The target is RNA 2',3'-cyclic phosphodiesterase from an Actinomycetes bacterium.

Target sequence: MGGDIARLFVALALPAAVKEELARAIEVLGSRVAGARWVPKENLHLTLAFLGRVEDDRVADVSGAVAAAVEGHVEFTVRLGSLGAFPSAKRARVVWLGLDDPTRGLAGVADSVGEAREKLGFPREARAFTPHLTLARVKTPAPVSLDATVRPIAFPVQRIGLFESRLGRPHAVYNELATFPFRRGS

Starting nanobody, numbered sequentially along the chain: DVQLQESGGGSVQAGGSLTLSCTASGLNFDYYDHGWYRQAPGKERELIATILDDGDTAYKDSVQGRFIITRDNTGDNTKSTVTLQMNRLKPEDTAVYYCNTLYFRNLADTWGQGTRVTVSS

Co-folded model of the target and the binder:
């Protein structure tokens, strides 16, 4: 409980090749959205669950619950999908890239982490999990053109992590506190 | 489900001030961007003030310099407060005011009852 604000979340870190492709997409899109705050390459990730403020003496319990939640999961492959915007391209607040998840592996992991989150006493997530990679936030809703091409890189999902987000300039700093590997396939 | 509760509205004369509060439960509120919206009779609901999860803010031109959005992150994760301090109020600020999230998957489809602000000339 120091003076800094610390927030925990569970996420998938991305392979370097995926981050490079996303950074290229950001370069192409970067002049097309006024007032956008683009995610720096090192911060690109896929969020599975937000946990909020967690006291230091609870972090071990959180790590244990996440570890238990993923024990039954096996590695799988996903593929980069299509660009999108929330709530819409005409009034974009978030610019994102979707993921193709034919085995539904991300959905399964998100369900397991969500159950662990509830058992730890965190508020229920009201909405269905929709996998996406945030590329930008836009402070004032603005129209965006989404016609950039993103290579449909396939990559393995082999583990997830527990991350700490610390406020900072010019961007938040993410620290990986723990890593939770899945079982290998076949 | 998400429950949003707005409060602090009322009647004031032009030039006056009001402070609106928003509480939310059922969300990990601290991780989301939030906004204040207003809806005048016969008009569409409009976003007037935004606060991001890192505390950065943005305002519609019509309220810039008069309204201040803040958030209180000192409570537990199940209750959060977002505040709108409204200064130098004008009759055109008369509306029902709502808070909601601005998070990246969609705006919440559930709205609170809002809090009515009436500014007389």
């Amino acid at each position: 409980m120091g003076g800094d604000i610390a927030r925990l979340f569970v996420a998938l870190a991305l392979p370097a090749a995926v981050k490079e492709e996303l950074a290229r997409a950001i370069e192409v899109l970067g002049s097309r959205v006024a007032g956008a705050r683009w995610v720096p390459k090192e911060n690109l990730h896929l969020t599975l669950a937000f946990l909020g403020r967690v006291e230091d003496d609870r972090v071990a319990d959180v790590s244990g619950a996440v570890a238990a939640a993923v024990e039954g999961h096996v590695e799988f492959t996903v593929r980069l999908g299509s660009l999108g915007a929330f709530p819409s391209a005409k009034r974009a607040r978030v610019v994102w890239l979707g993921l193709d998840d034919p085995t539904r592996g991300l959905a399964g992991v998100a369900d397991s982490v969500g159950e662990a989150r509830e058992k730890l006493g965190f508020p229920r997530e009201a909405r269905a999990f929709t996998p996406h990679l945030t590329l930008a936030r836009v402070k004032t809703p603005a129209p965006v053109s989404l016609d950039a091409t993103v290579r449909p890189i396939a990559f393995p999902v082999q583990r997830i992590g527990l991350f700490e987000s610390r406020l900072g300039r010019p961007h938040a700093v993410y620290n990986e506190l723990a890593t939770f590997p899945f079982r290998r396939g076949s | 489900d998400v429950q949003l509760q707005e409060s602090g509205g009322g009647s004031v004369q032009a030039g006056g001030s009001l402070t609106l509060s928003c509480t939310a439960s059922g969300l990990n509120f601290d991780y989301y961007d939030h906004g204040w919206y207003r809806q005048a009779p016969g008009k569409e609901r409009e976003l007037i003030a935004t606060i991001l999860d890192d505390g950065d803010t943005a305002y519609k031109d019509s309220v810039q310099g008069r309204f201040i959005i803040t958030r209180d992150n000192t409570g537990d994760n199940t209750k959060s407060t977002v505040t709108l301090q409204m200064n130098r109020l004008k009759p055109e600020d008369t509306a029902v005011y709502y808070c909601n999230t601005l998070y990246f998957r969609n705006l919440a489809d559930t709205w609170g009852q809002g809090t009515r602000v009436t500014v007389s000339s």

All structures and binding effects described here are computed predictions, not measurements.

## Candidate 1: position 58

Ala58→Pro changes CDR2 of the starting binder, whose placement on the target is too uncertain to assign contacts. The candidate is predicted to underperform the start, which remains the working design. It has no reliable pose either, so contacts cannot explain the drop.

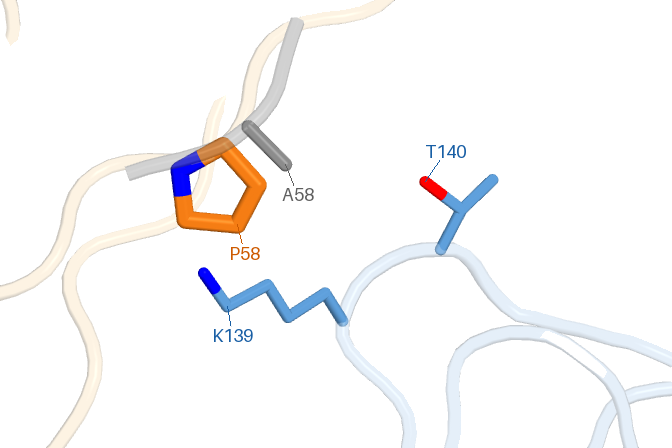
Ala58→Pro near target Lys139 and Thr140, with the old side chain gray, the new one orange and target residues blue. Throughout, dashed lines are the polar contacts of just the one model drawn; the text follows the consensus of the predictions, so the two can differ.

## Candidate 2: positions 53, 103 and 104

Asp53→Gln + Tyr103→Ala + Phe104→Asn replaces a CDR2 acid and two CDR3 aromatics, none with a known partner. In the prediction, this neither helps nor hurts binding. The pose stays uncertain, and the substitutions are dropped.

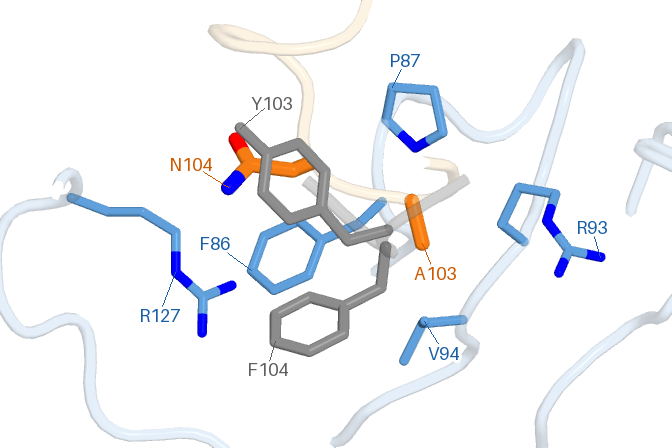
Tyr103→Ala and Phe104→Asn near target Phe86, Arg93 and Val94, with the old binder laid onto the new pose.

## Candidate 3: position 108

Ala108→Arg lengthens a CDR3 residue that also has no assignable contacts. If you make this substitution, predicted binding goes up sharply, and the candidate becomes the working design.

A credible pose now emerges, with the new arginine against target Arg127. Like charges usually repel, so that contact does not explain the gain.

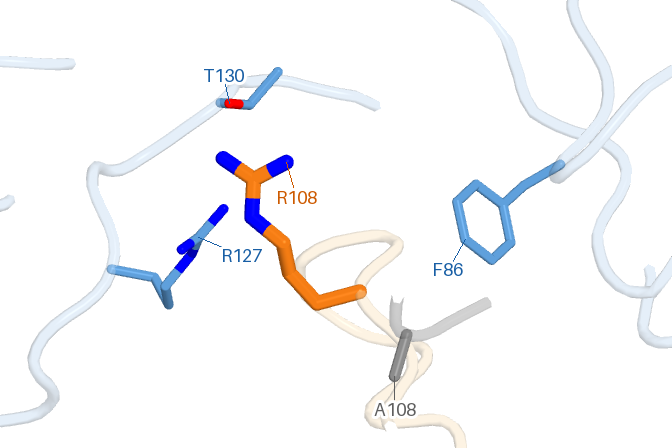
Ala108→Arg near target Phe86, Arg127 and Thr130, with the old binder laid onto the new pose.

## Candidate 4: positions 31, 103 and 104

Next is Tyr31→Phe + Tyr103→Ser + Phe104→Leu. Both tyrosines, in CDR1 and CDR3 respectively, rest on target Phe50, while binder Phe104 lies against target Arg137. The variant shows a gain in computed affinity and becomes the working design.

Phe31 nestles among the target's Arg7, Leu8, Phe9, Phe50, Gly52 and Ser165, while Ser103 has no lasting partner. Leu104 keeps target Arg137, adds Val94 and takes over a backbone hydrogen bond to His132 from binder Arg105. Binder Asp53 also gains a salt bridge to target Arg7. Shedding a hydroxyl may let ring 31 settle into a partly nonpolar patch, though the three substitutions share the credit.

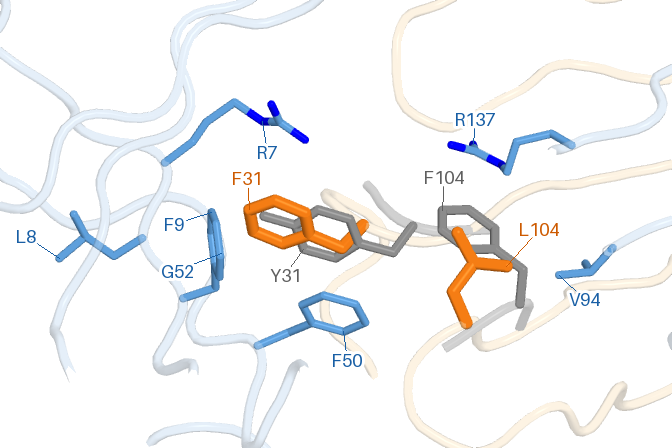
Tyr31→Phe and Phe104→Leu with target Arg7, Phe9, Phe50, Val94 and Arg137.

## Candidate 5: positions 33, 53 and 102

Asp33→Ile + Asp53→Leu + Leu102→Asp touches all three CDRs. Both aspartates form salt bridges to target Arg137, Asp53 also pairs with Arg7, and Leu102 leans on target Phe86 and Arg93. The candidate is predicted to fall far short of the working design.

It no longer docks convincingly. Stripping acids from beside arginines while putting a charge against an aromatic ring is a plausible cause.

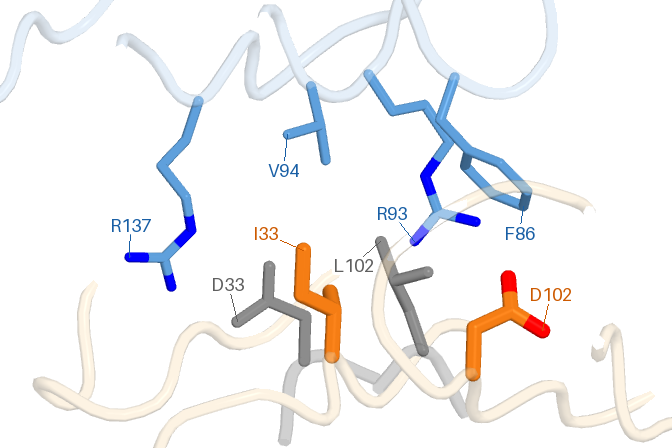
Leu102→Asp and Asp33→Ile near target Phe86, Arg93 and Arg137, with the variant laid onto the earlier pose.

## Candidate 6: positions 28 and 100

In Asn28→Ile + Asn100→Asp, the CDR1 asparagine only grazes target Leu51, Gly52 and Arg53, and the CDR3 one hydrogen-bonds to target Arg93. The pair helps modelled binding, and both substitutions enter the working design.

Ile28 finds the target's Phe122 and Pro123, a nonpolar surface suited to a branched hydrocarbon. Asp100 turns the link to Arg93 into a salt bridge. Either could account for the gain, which comes despite binder Arg105 losing a hydrogen bond to the backbone of target Ala126.

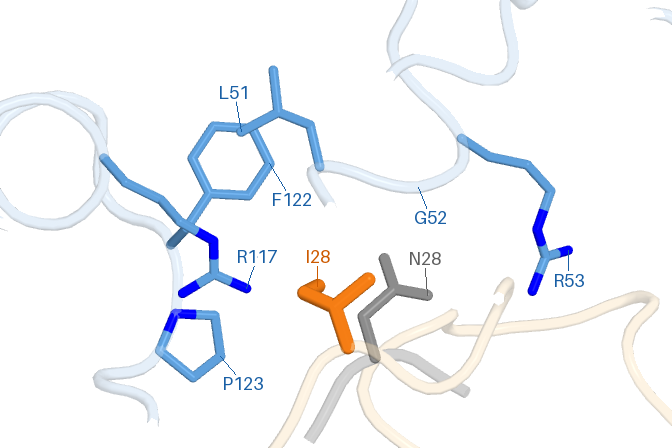
Asn28→Ile with target Leu51, Gly52, Arg53, Phe122 and Pro123.

## Candidate 7: position 33

Asp33→Glu lengthens the CDR1 acid paired with target Arg137. With this substitution, predicted binding stays put, so the working design keeps Asp33.

The glutamate pairs with target Arg93 instead. Trading one salt bridge for another apparently comes out even.

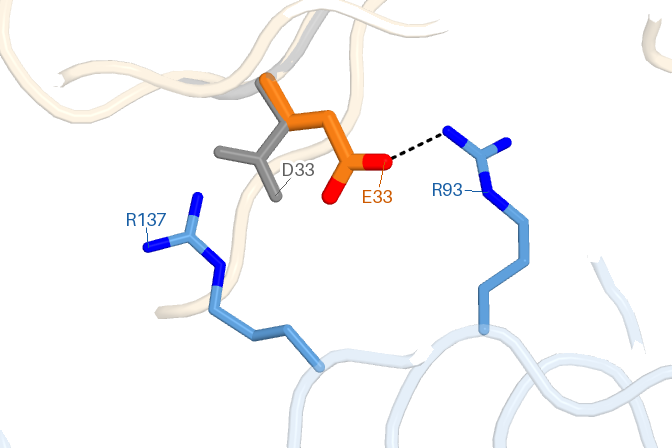
Asp33→Glu with target Arg93 and Arg137.

## Candidate 8: positions 53, 54 and 107

Asp53→Tyr + Asp54→Glu + Leu107→Tyr spans CDR2 and CDR3. Asp53 bridges target Arg7 and Arg137, Asp54 pairs with Arg37, and Leu107 sits among the target's Phe86, Val94, Trp96 and His132. The result is a large loss in computed affinity, and the variant is discarded.

Tyr53 touches target Arg137 and Leu167 but forms no salt bridge, and Glu54 leaves Arg37 for Arg137. Tyr107 keeps the leucine's neighbors and adds hydrogen bonds to target Thr134. The disrupted charge pairing probably outweighs those bonds, though the larger ring may also fit poorly.

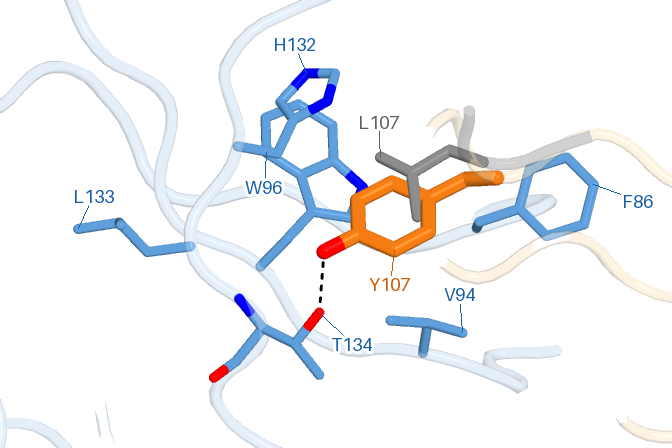
Leu107→Tyr with target Phe86, Val94, Trp96, His132 and Thr134.

## Candidate 9: positions 30 and 108

Asp30→Arg + Arg108→Lys alters two charged residues. In CDR1, Asp30 touches target Gly52, hydrogen-bonds to Arg7 through its backbone, and holds Arg53 by a salt bridge and a hydrogen bond. Binder Arg108 by now only brushes target Phe86 and Ala126. The candidate is predicted to underperform the working design.

Arg30 gives up target Arg53, lying against Arg7 and hydrogen-bonding to Ser165, while Lys108 stays peripheral. Reversing a charge among arginines is the likelier culprit, but the lysine cannot be cleared.

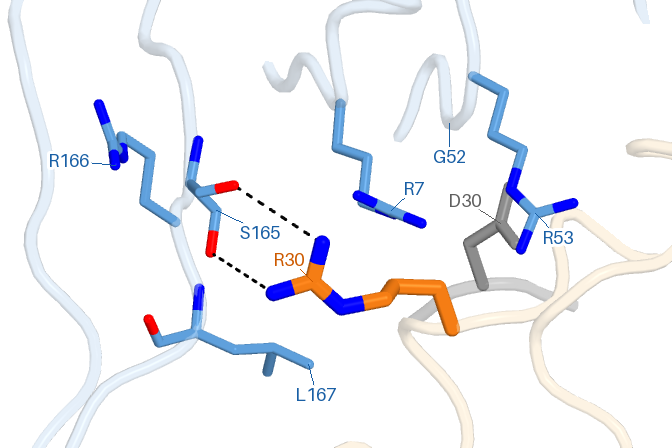
Asp30→Arg with target Arg7, Gly52, Arg53 and Ser165.

## Candidate 10: positions 105 and 109

Arg105→Leu + Asp109→Glu lies within CDR3. Arg105 stretches over target Thr47, Leu48, Phe50 and Phe129, hydrogen-bonding to the backbones of Leu48 and Ala128. Asp109 touches target Phe86 and pairs with Arg93. Modelled binding is neither helped nor hurt, and the working design stands.

Leu105 loses the hydrogen bonds and Phe129 but retains the other contacts, while Glu109 preserves the salt bridge. Much of the arginine's value may lie in its hydrocarbon stem.

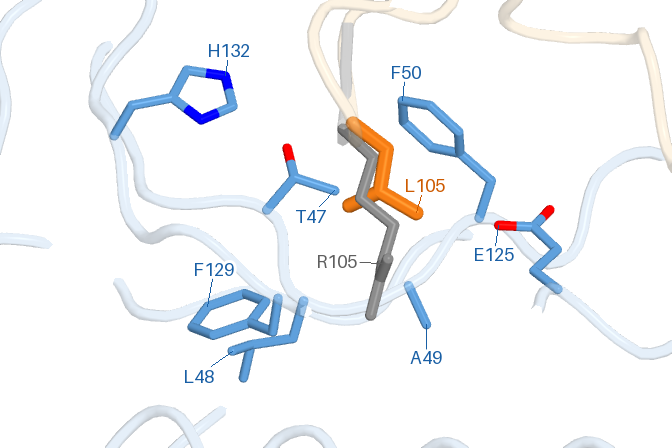
Arg105→Leu with target Thr47, Leu48, Phe50 and Phe129.

## Candidate 11: positions 30, 31 and 56

Asp30→Trp + Phe31→Lys + Asp56→Tyr replaces the acid paired with target Arg53, the ring beside target Phe9 and Phe50, and a CDR2 acid bridging target Arg37 and Lys139. Make all three, and predicted binding drops steeply, so none is kept.

The pose becomes unreliable. Removing two acids and placing a lysine near target Arg7 probably works against this positively charged surface.

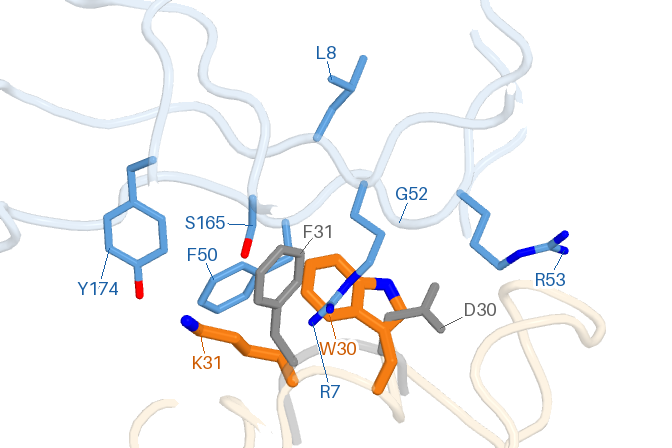
Phe31→Lys and Asp30→Trp near target Arg7, Phe50 and Arg53.

## Candidate 12: positions 31 and 105

Phe31→Asp + Arg105→Ile changes two residues that both touch target Phe50, the first also reaching Arg7 through Phe9 and the second Thr47, Leu48 and Phe129. The variant shows a loss in predicted affinity and is set aside.

Asp31 gains a salt bridge to target Arg7 but otherwise holds only Phe50. Ile105 touches target Thr47, Ala49 and Phe50, without hydrogen bonds. Since leucine was tolerated at 105, the missing ring is the stronger suspect, though isoleucine's different shape could contribute.

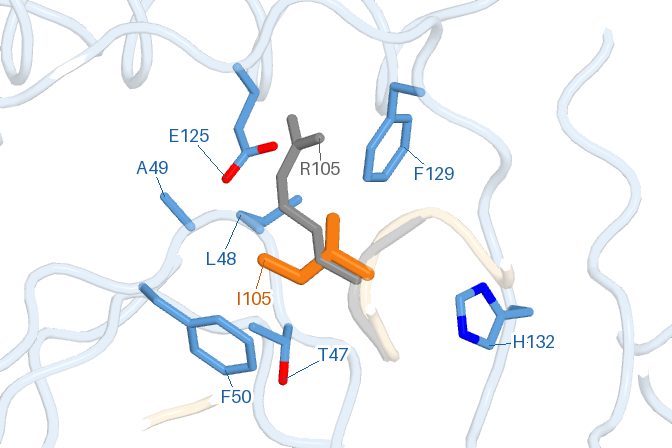
Arg105→Ile with target Thr47, Leu48, Ala49, Phe50 and Phe129.

## Candidate 13: positions 31, 58 and 108

Phe31→Leu + Ala58→Lys + Arg108→Lys affects the broadly seated CDR1 ring, an alanine against target Lys139 and the arginine skimming target Phe86. The candidate is predicted to perform far below the working design.

Leu31 reaches only target Phe50, and binder Ile28 slips off target Phe122 and Pro123. Lys58 puts a like charge against target Lys139, and Lys108 remains marginal. Poorer CDR1 packing and repulsion may both contribute.

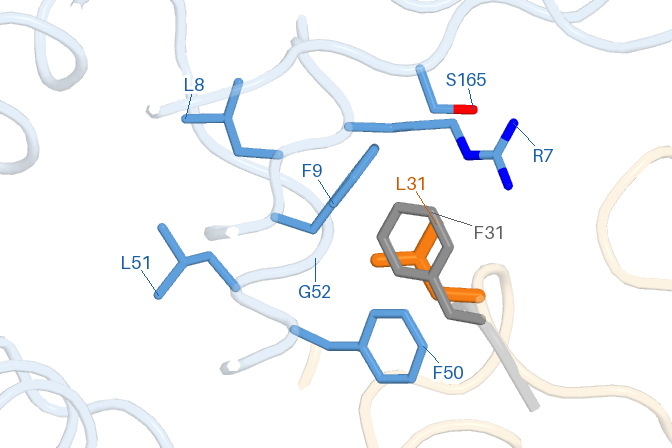
Phe31→Leu with target Arg7, Leu8, Phe9, Phe50, Gly52 and Ser165.

## Candidate 14: positions 106 and 107

Asn106→Met + Leu107→Gln changes neighbors in CDR3. Asn106 lightly touches target Ala126, Ala128 and Phe129, and Leu107 occupies the pocket around target Trp96. The pair hurts computed binding badly and is dropped.

Met106 rests on target Ala126. Gln107 hydrogen-bonds to target Trp96 and His132 but loses Val94, while binder Arg105 lets go of target Ala128 and Phe129. A polar amide may be a poor match for this largely aromatic pocket, though the methionine could also unsettle the loop.

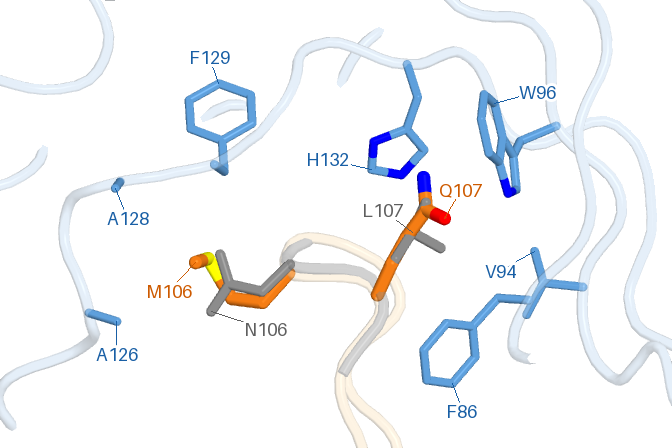
Leu107→Gln and Asn106→Met with target Phe86, Val94, Trp96, Ala126 and His132.

## Candidate 15: position 100

Asp100→Trp replaces a CDR3 acid paired with target Arg93. With this substitution, predicted binding goes down, and the working design keeps Asp100.

The tryptophan lies against Arg93 without a salt bridge, and binder Tyr37 loses its hydrogen bond to the same arginine. Binder Asp30 also loosens its hold on target Gly52 and Arg53. A compact acid appears to suit this spot better than a bulky ring.

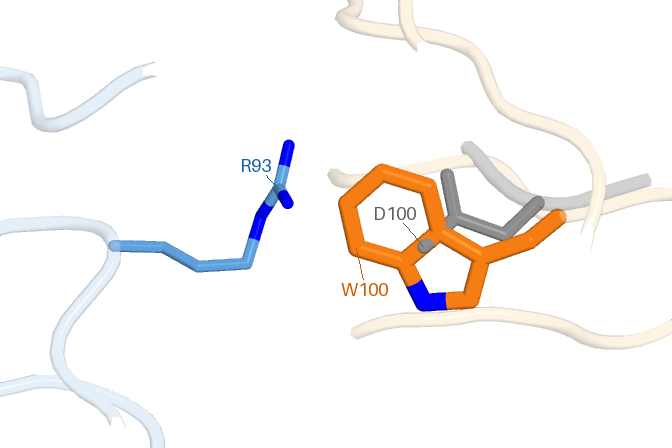
Asp100→Trp with target Arg93.

## What this target wants

The best design is candidate 6, carrying Asn28→Ile + Tyr31→Phe + Asn100→Asp + Tyr103→Ser + Phe104→Leu + Ala108→Arg. It is predicted to bind far better than the start, with a confidently modelled interface.

Final sequence: DVQLQESGGGSVQAGGSLTLSCTASGLIFDFYDHGWYRQAPGKERELIATILDDGDTAYKDSVQGRFIITRDNTGDNTKSTVTLQMNRLKPEDTAVYYCDTLSLRNLRDTWGQGTRVTVSS

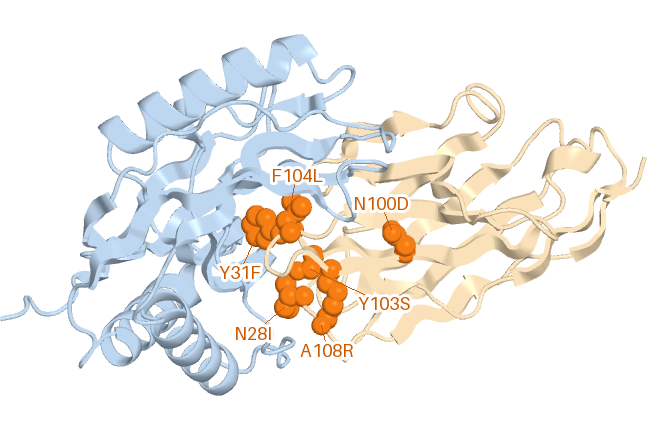
The final complex, with the target pale blue, the binder pale orange and side chains that differ from the start as orange spheres.

The predictions favor acids facing the target's many basic residues. Binder Asp30 meets Arg53, Asp33 meets Arg137, Asp53 meets Arg7 and Arg137, Asp54 and Asp56 share Arg37, and Asp100 and Asp109 share Arg93. Glutamate appears acceptable at 33 and 109.

They also favor nonpolar side chains between those charges: Phe31 beside target Phe9 and Phe50, Ile28 on Phe122 and Pro123, and leucines at 102, 104 and 107 along the surface formed by Phe86, Val94 and Trp96. Position 105 seems to accept arginine or leucine. Arg108 is worth keeping for its large predicted gain, even though its contacts leave that gain unexplained.

The predictions argue against removing or reversing the interface acids, replacing the ring at 31, or putting polar groups at 102 and 107, although most of this evidence comes from combined substitutions. On this surface, an added hydrogen bond or salt bridge is no assurance of better predicted binding when it costs nonpolar contact or an existing charge pair.